Reading a minibinder's interface with lipoate-protein ligase

The target is a lipoate-protein ligase from Pyrodictium, or possibly one domain of it, and the binder is an 85-residue miniprotein.

Target sequence: MPHLVSSLHSVYKVIRIPGGKTLEITMTVDEECKIVYISISGDFFVYPPEALEMLERELQGCSNTDCITNMVSRTHKSAKALGFTWKQLAETITKLYRTACSSTDT

Starting binder: GSLFEEEFVYEVPGDVLTDAQIAEFEAKPLSNLLMTVRANIERVGDKLIVRLTVTTKVPLDKNDPDVRRDMQEAVEFNIDIIRAQ

In silico complex, binder last:
Amino acid sequence: MPHLVSSLHSVYKVIRIPGGKTLEITMTVDEECKIVYISISGDFFVYPPEALEMLERELQGCSNTDCITNMVSRTHKSAKALGFTWKQLAETITKLYRTACSSTDT
Amino acid sequence: GSLFEEEFVYEVPGDVLTDAQIAEFEAKPLSNLLMTVRANIERVGDKLIVRLTVTTKVPLDKNDPDVRRDMQEAVEFNIDIIRAQ
């Protein structure tokens, strides 16, 4: 039975934030618009250094934009960033999520 | 691949870090995908002279005002972190 194959859709975006920093985001969603993978990298600084890795793990399983904004908001409470605002990050991830999920609508 | 090195020098008020916090600043380089930023800090009068050594994968133009502002912001970012501990 080959039903183990799932339809995954990956999107990649490089975004130049006003002020000169770059975000590189890769996101994969499944057929139900659930994030199964996300990677956030770039030439910014984050403290503590593991905060984005933890955010990446928390974003896995999100299946709507409210989940995304809530996870970013929780990270903002315990982390600091130089090179982006947490609002910019949440907006960027949300836009990419919508793009990934639009592809699954067809 | 070659690495590039550049030096940036900044002045901050001498009362923003204690001598112990200066040592902590020097012990904890900042890094990201493109660069590592190491600091050497000297107390001169009522000022701290922060000398950054930046090792990058791409050349930095030390005369670019945006680059200088970015590196000054990295100094301020690390000061804020250390003072909050």

The site takes in the target's G42 through E50, including the aromatic F45 and Y47, along with strand residues K80, A81 and L82 and loop residue K21. The binder meets it with a loop, its second strand and its second helix.

Every structure and outcome here comes from computational prediction, and nothing has been measured. Each variant is built on the current lead and compared with it.

Q: After L33I/K62R, is the binder predicted to attach better than before?

A: Yes, and this variant becomes the current lead. In the binder's loop, I33 rests against target G42 as leucine did, though it loses a backbone hydrogen bond to that glycine. Position 62 has no steady target contact either way. The contacts don't explain the gain, and neither mutation can claim it alone.

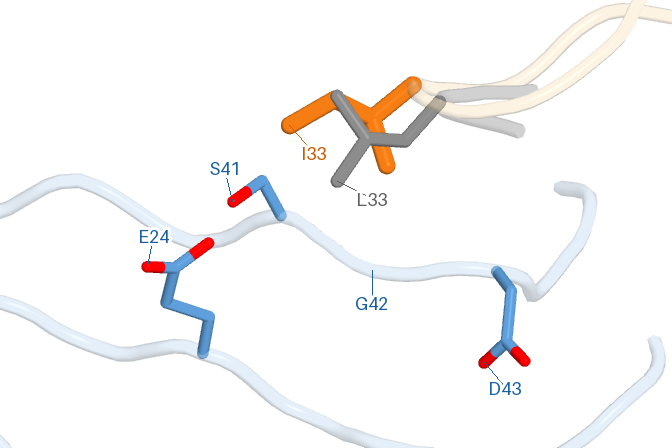
L33I near target E24, S41, G42 and D43, with the old side chain gray, the new one orange and the target's residues blue. Here and below, any dashes link polar atoms that lie close in one sampled model; the discussion ignores those that don't recur across predictions.

Q: Does M35K weaken or strengthen the modelled grip?

A: It weakens it. M35, on the binder's second strand, lies against target F45, while lysine makes no steady contact. Binder A74 picks up a contact with that ring, but a small methyl group is probably poor compensation for methionine's long, greasy chain.

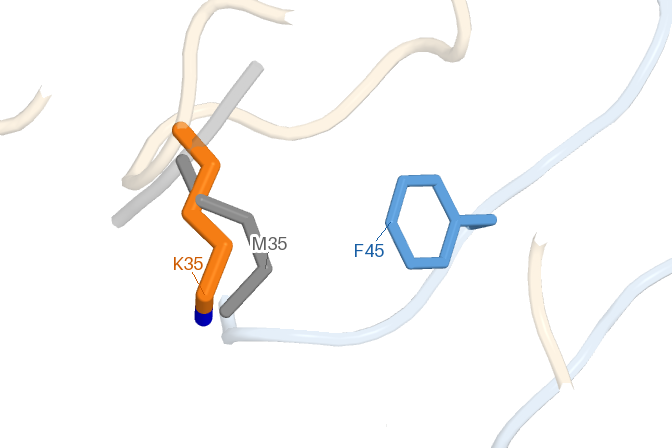
M35K beside target F45.

Q: How would N78L change the predicted interaction?

A: It would strengthen it, so L78 is carried forward. Neither side chain at this second-helix position steadily touches the target, although binder K28 now meets target Y47. Leucine favors helices more than asparagine does, so the benefit may come indirectly, from a steadier helix.

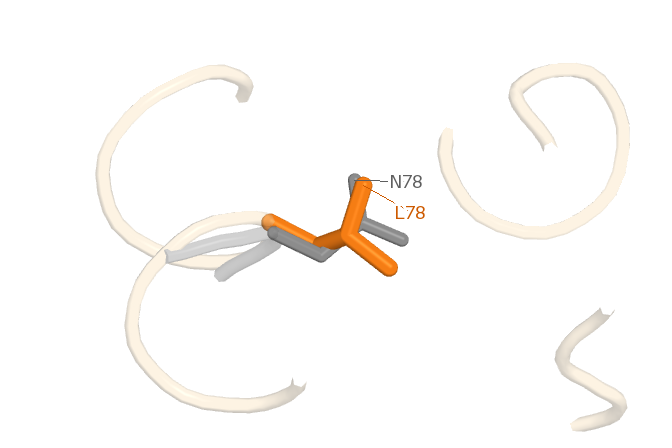
N78L, with no target residue close enough to draw.

Q: Is F77L worth synthesizing if the goal is tighter binding?

A: No, it is predicted to bind far worse. From the binder's second helix, F77 reaches target Y47, K80, A81 and L82. With leucine, the binder has no reliable placement on the target. Leucine is hydrophobic too, which suggests that this patch needs the size and flat face of a ring.

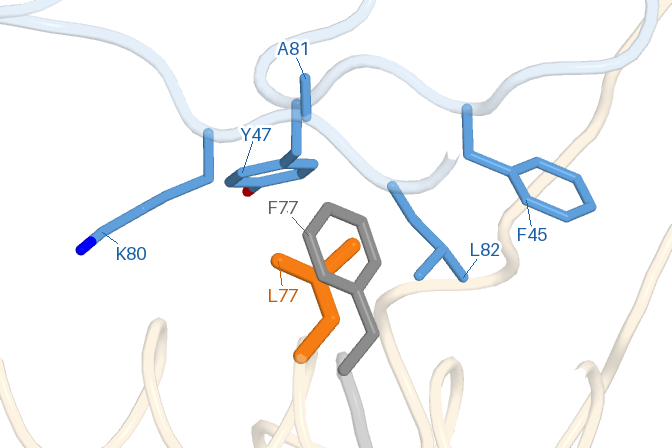
F77L among target F45, Y47, K80, A81 and L82.

Q: Would one expect N32Q to bind less well than the current lead?

A: Yes, much weaker binding is expected. Binder loop residue N32 hydrogen-bonds to the backbone of target D43 and F44 and nestles against D43 and F45. Glutamine leaves the binding mode uncertain. It offers the same amide, but one extra carbon probably carries that group past its partners.

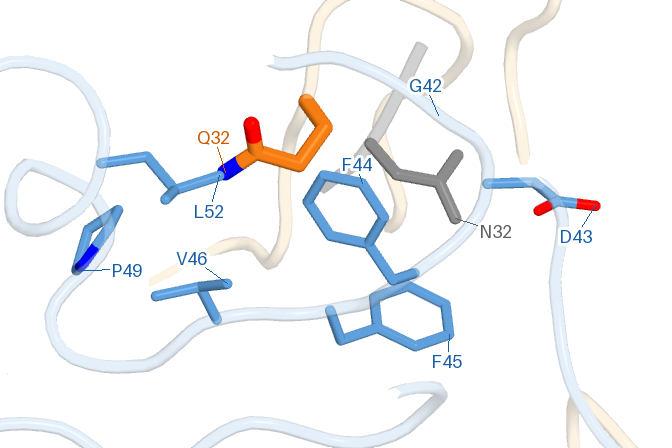
N32Q near target D43, F44 and F45.

Q: Does V37H/F77I make the binder attach better in the prediction?

A: No, it attaches far less well, with no convincing bound arrangement. The variant puts a polar ring where second-strand V37 touched target F45, and it removes the aromatic ring at binder position 77. That second loss could be enough, given F77L, but the two effects can't be separated.

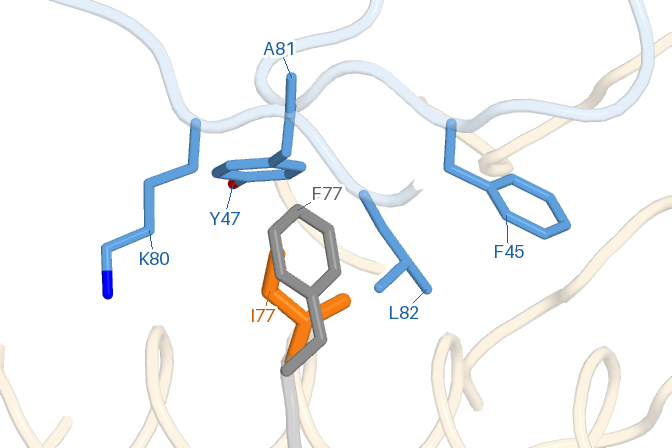
F77I among target F45, Y47, K80, A81 and L82.

Q: Is E73L/F77V predicted to loosen or tighten the grip?

A: It loosens it greatly, and the complex can no longer be modelled with confidence. Both binder residues sit on the second helix and previously touched target L82. Leucine might seem a natural partner for L82, but any benefit could be masked by valine covering so much less surface than F77.

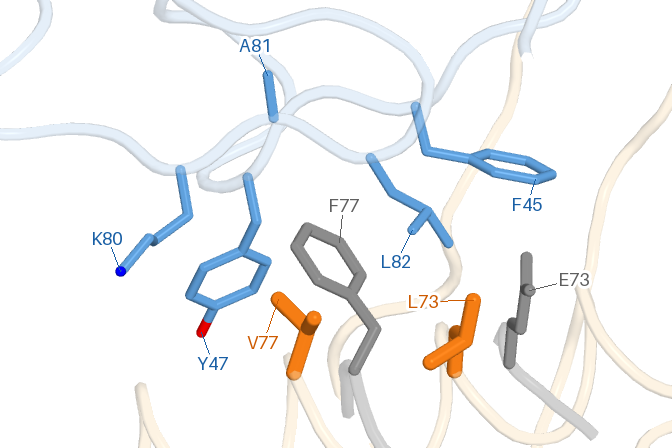
F77V and E73L, with target F45, Y47, K80, A81 and L82.

Q: What would L34M/D70E do to the modelled interaction?

A: It would weaken it. In the binder's loop, L34 leans on target D43, which methionine only grazes. On the second helix, E70 preserves the salt bridge that D70 made with target K21. Looser loop packing is a plausible cause, though the longer acid may also carry a cost.

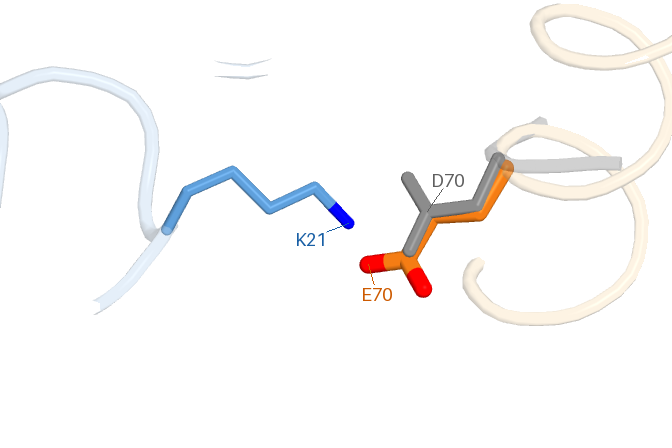
D70E beside target K21.

Q: Do the predictions make K28R/L34W worth building for tighter binding?

A: No, it probably binds worse. Binder loop residue R28 keeps lysine's hydrogen bond and packing with target Y47 and adds a salt bridge to target E50. W34 still touches target D43. These contacts don't account for the decline, and they show that an added salt bridge need not mean a better design.

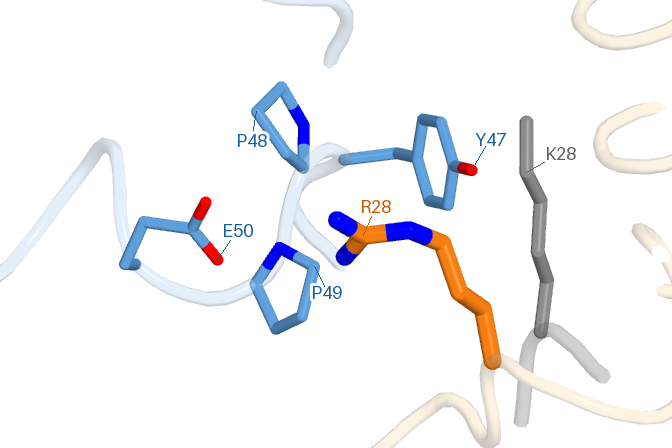
K28R near target Y47, P48, P49 and E50.

Q: Should we anticipate weaker binding from K28R/F77V?

A: Yes, far weaker binding is predicted. The binder finds no dependable position, so the former contacts of K28 with target Y47, and of F77 with its patch, have no clear replacements. Arginine allowed a defined complex in the previous variant, which makes the missing ring the likelier culprit.

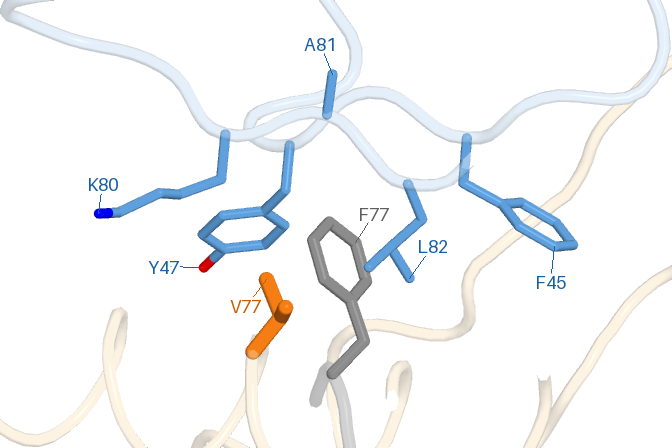
F77V among target F45, Y47, K80, A81 and L82.

Q: With I81H, does the modelled binder hold on better?

A: No, it holds on far less well. I81, on the second helix, sits against target Y47. Histidine keeps that contact and adds target K80, while binder L78 also reaches Y47. The extra contacts don't explain the drop, but a polar ring may suit this spot less than a branched hydrocarbon.

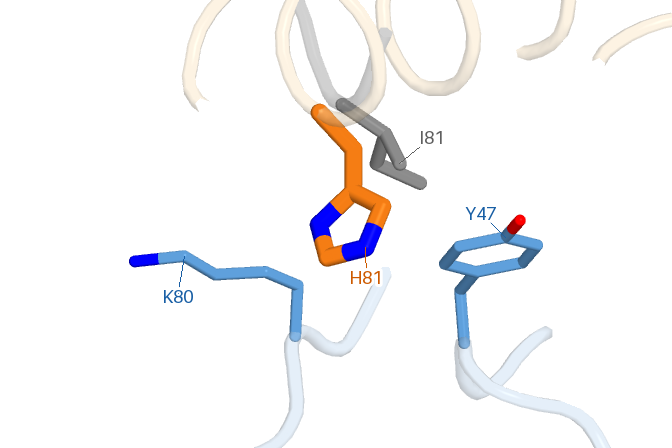
I81H beside target Y47 and K80.

Q: Does I81K strengthen or weaken the predicted hold?

A: It weakens it sharply, leaving no trustworthy model of the complex. Lysine replaces isoleucine's nonpolar contact with target Y47 with a flexible, charged chain close to target K80. Together with the histidine result, this suggests that binder position 81 should stay hydrophobic.

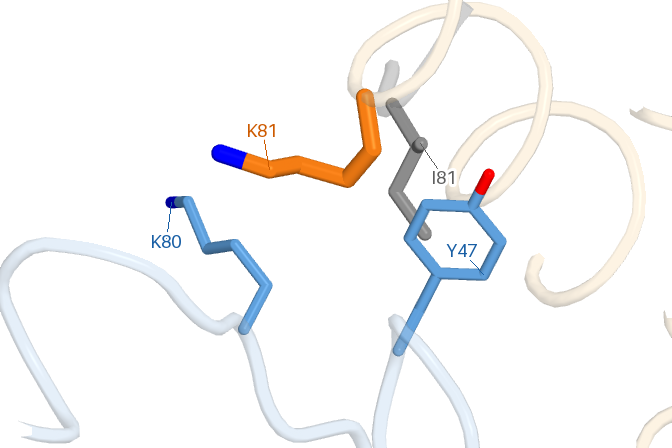
I81K beside target Y47 and K80.

Q: How would T56V alter the computed interaction?

A: It would strengthen it greatly, and this variant becomes the current lead. Position 56, on the binder's third strand, has no steady target contact before or after. Swapping a hydroxyl for a methyl may improve the binder's own packing and shift its loop.

The interface does rearrange. Binder F25 now meets target Y47, and binder K28 trades its hydrogen bond to Y47 for contact with target P49 and a salt bridge to target E50. Binder N32 loses its bond to target F44, and binder V37 leaves target F45.

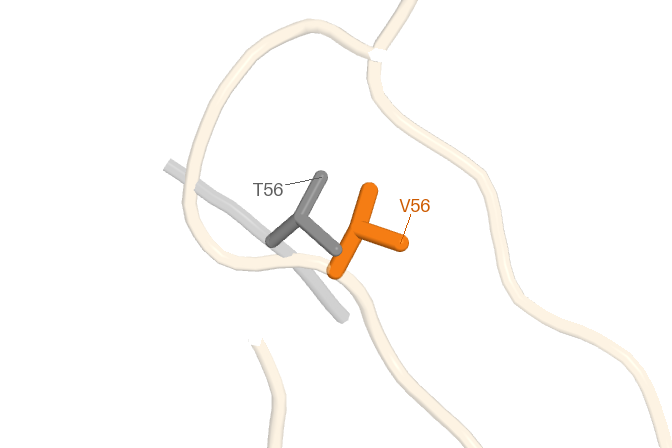
T56V, with no target residue near enough to show.

Q: For tighter binding, is F77Y a variant worth making?

A: No, it is predicted to bind worse. Tyrosine keeps the ring's contacts with target F45, Y47, K80, A81 and L82 and adds hydrogen bonds to the backbone of Y47 and K80, while binder I81 loses touch with K80. Burying the hydroxyl may cost more than those bonds repay. Still, the setback is milder than with leucine, consistent with a need for a ring.

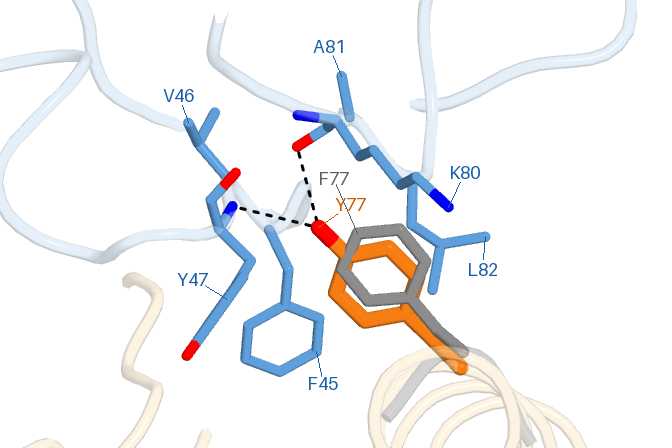
F77Y among target F45, V46, Y47, K80, A81 and L82.

Q: Is F77D expected to bind less well than the current lead?

A: Yes, far less well. Of phenylalanine's target partners, aspartate retains only L82. Binder M35 also comes off target F45, and new contacts from binder V37 to F45 and binder I81 to L82 don't rescue the design. A short, charged side chain seems a poor cover for this largely nonpolar patch.

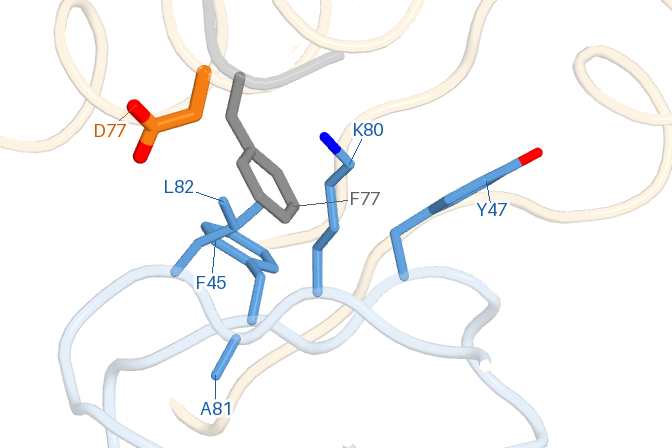
F77D among target F45, Y47, K80, A81 and L82.

Q: After L30F, is attachment predicted to improve?

A: No, it gets worse. Binder loop residue L30 touches both target F45 and Y47. Phenylalanine keeps F45 but exchanges Y47 for P49, and binder V37 regains F45. Leucine's more compact shape apparently fits better against the two target rings.

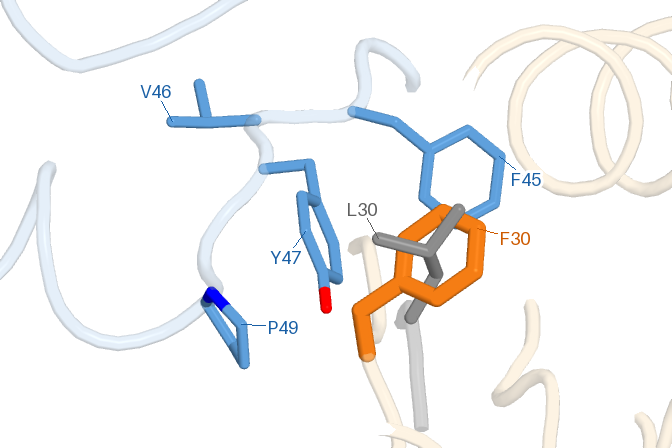
L30F near target F45, V46, Y47 and P49.

Q: Does K28E weaken or strengthen the computed grip?

A: Neither, as the grip is essentially unchanged, and the current lead keeps K28. Glutamate still touches target P49, but the salt bridge with target E50 gives way to two neighboring negative charges. Binder L30 gains a contact with P49, and binder V37 one with target F45. Either these compensate or the bridge contributes little.

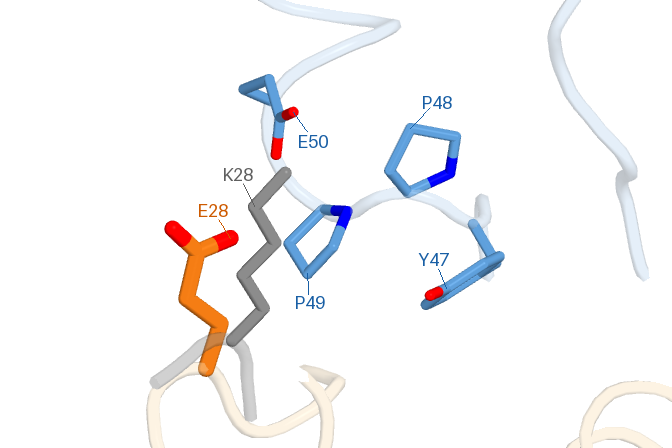
K28E near target Y47, P48, P49 and E50.

Q: How would A23E/D66E affect the predicted interaction?

A: It likely wouldn't change it, and the mutations are not kept. These positions lie on the binder's first and second helices and have no steady target contact before or after, which fits the neutral result.

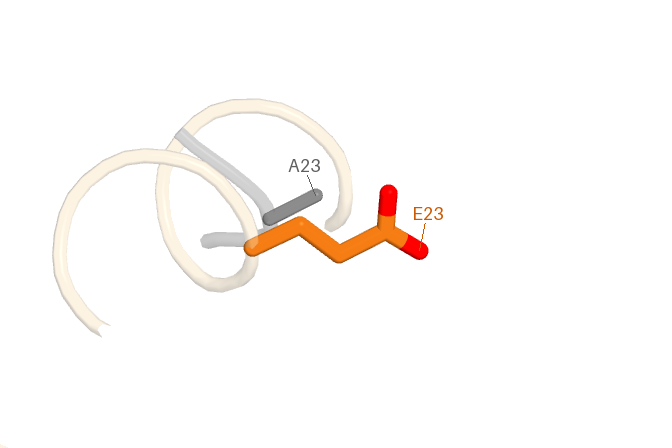
A23E, with no target residue within drawing range.

Q: Is P29Y/D70T worth synthesizing in pursuit of tighter binding?

A: No, the prediction is far worse. Binder position 29 only brushes target P49 as either proline or tyrosine, while neutral T70 gives up the salt bridge to target K21 and scarcely reaches it. Losing that charge pair could explain the result, as could losing proline's restraint on the loop.

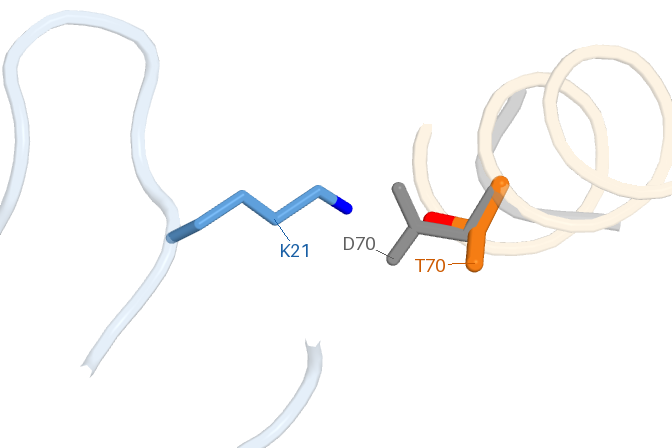
D70T beside target K21.

The best design overall carries L33I/T56V/K62R/N78L. It is predicted to bind far better than the start, with a confidently modelled interface.

Final binder: GSLFEEEFVYEVPGDVLTDAQIAEFEAKPLSNILMTVRANIERVGDKLIVRLTVTVKVPLDRNDPDVRRDMQEAVEFLIDIIRAQ

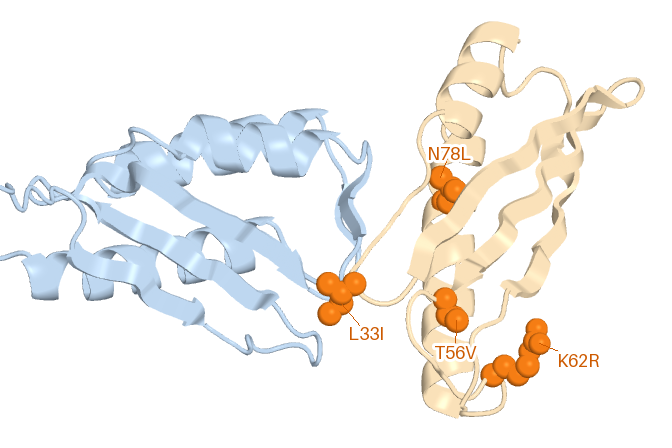
The whole final complex, with the target pale blue, the binder pale orange and the side chains that differ from the start as orange spheres.

For this target, the predictions favor nonpolar cover over its F45, Y47 and K80 to L82. On the binder, that means phenylalanine at 77, isoleucine at 81, leucine at 30 and methionine at 35, with F25 and A74 adding contacts. Smaller or more polar replacements at 77, polar or charged ones at 81, lysine at 35 and a bulkier ring at 30 are all disfavored.

In the binder's loop, the predictions favor the short amide of N32 against the backbone of target D43. Next to it, I33 makes a backbone hydrogen bond to target G42 in the final model, and L34 rests on D43. Keeping L34 and an aspartate at 70 facing target K21 looks prudent, though both were changed only in pairs. Binder E73 also pairs with K21 in the final model, while the charge at binder position 28 appears negotiable.

Away from the contact surface, the predictions favor hydrophobic V56 and L78, probably because they support the binder's own shape.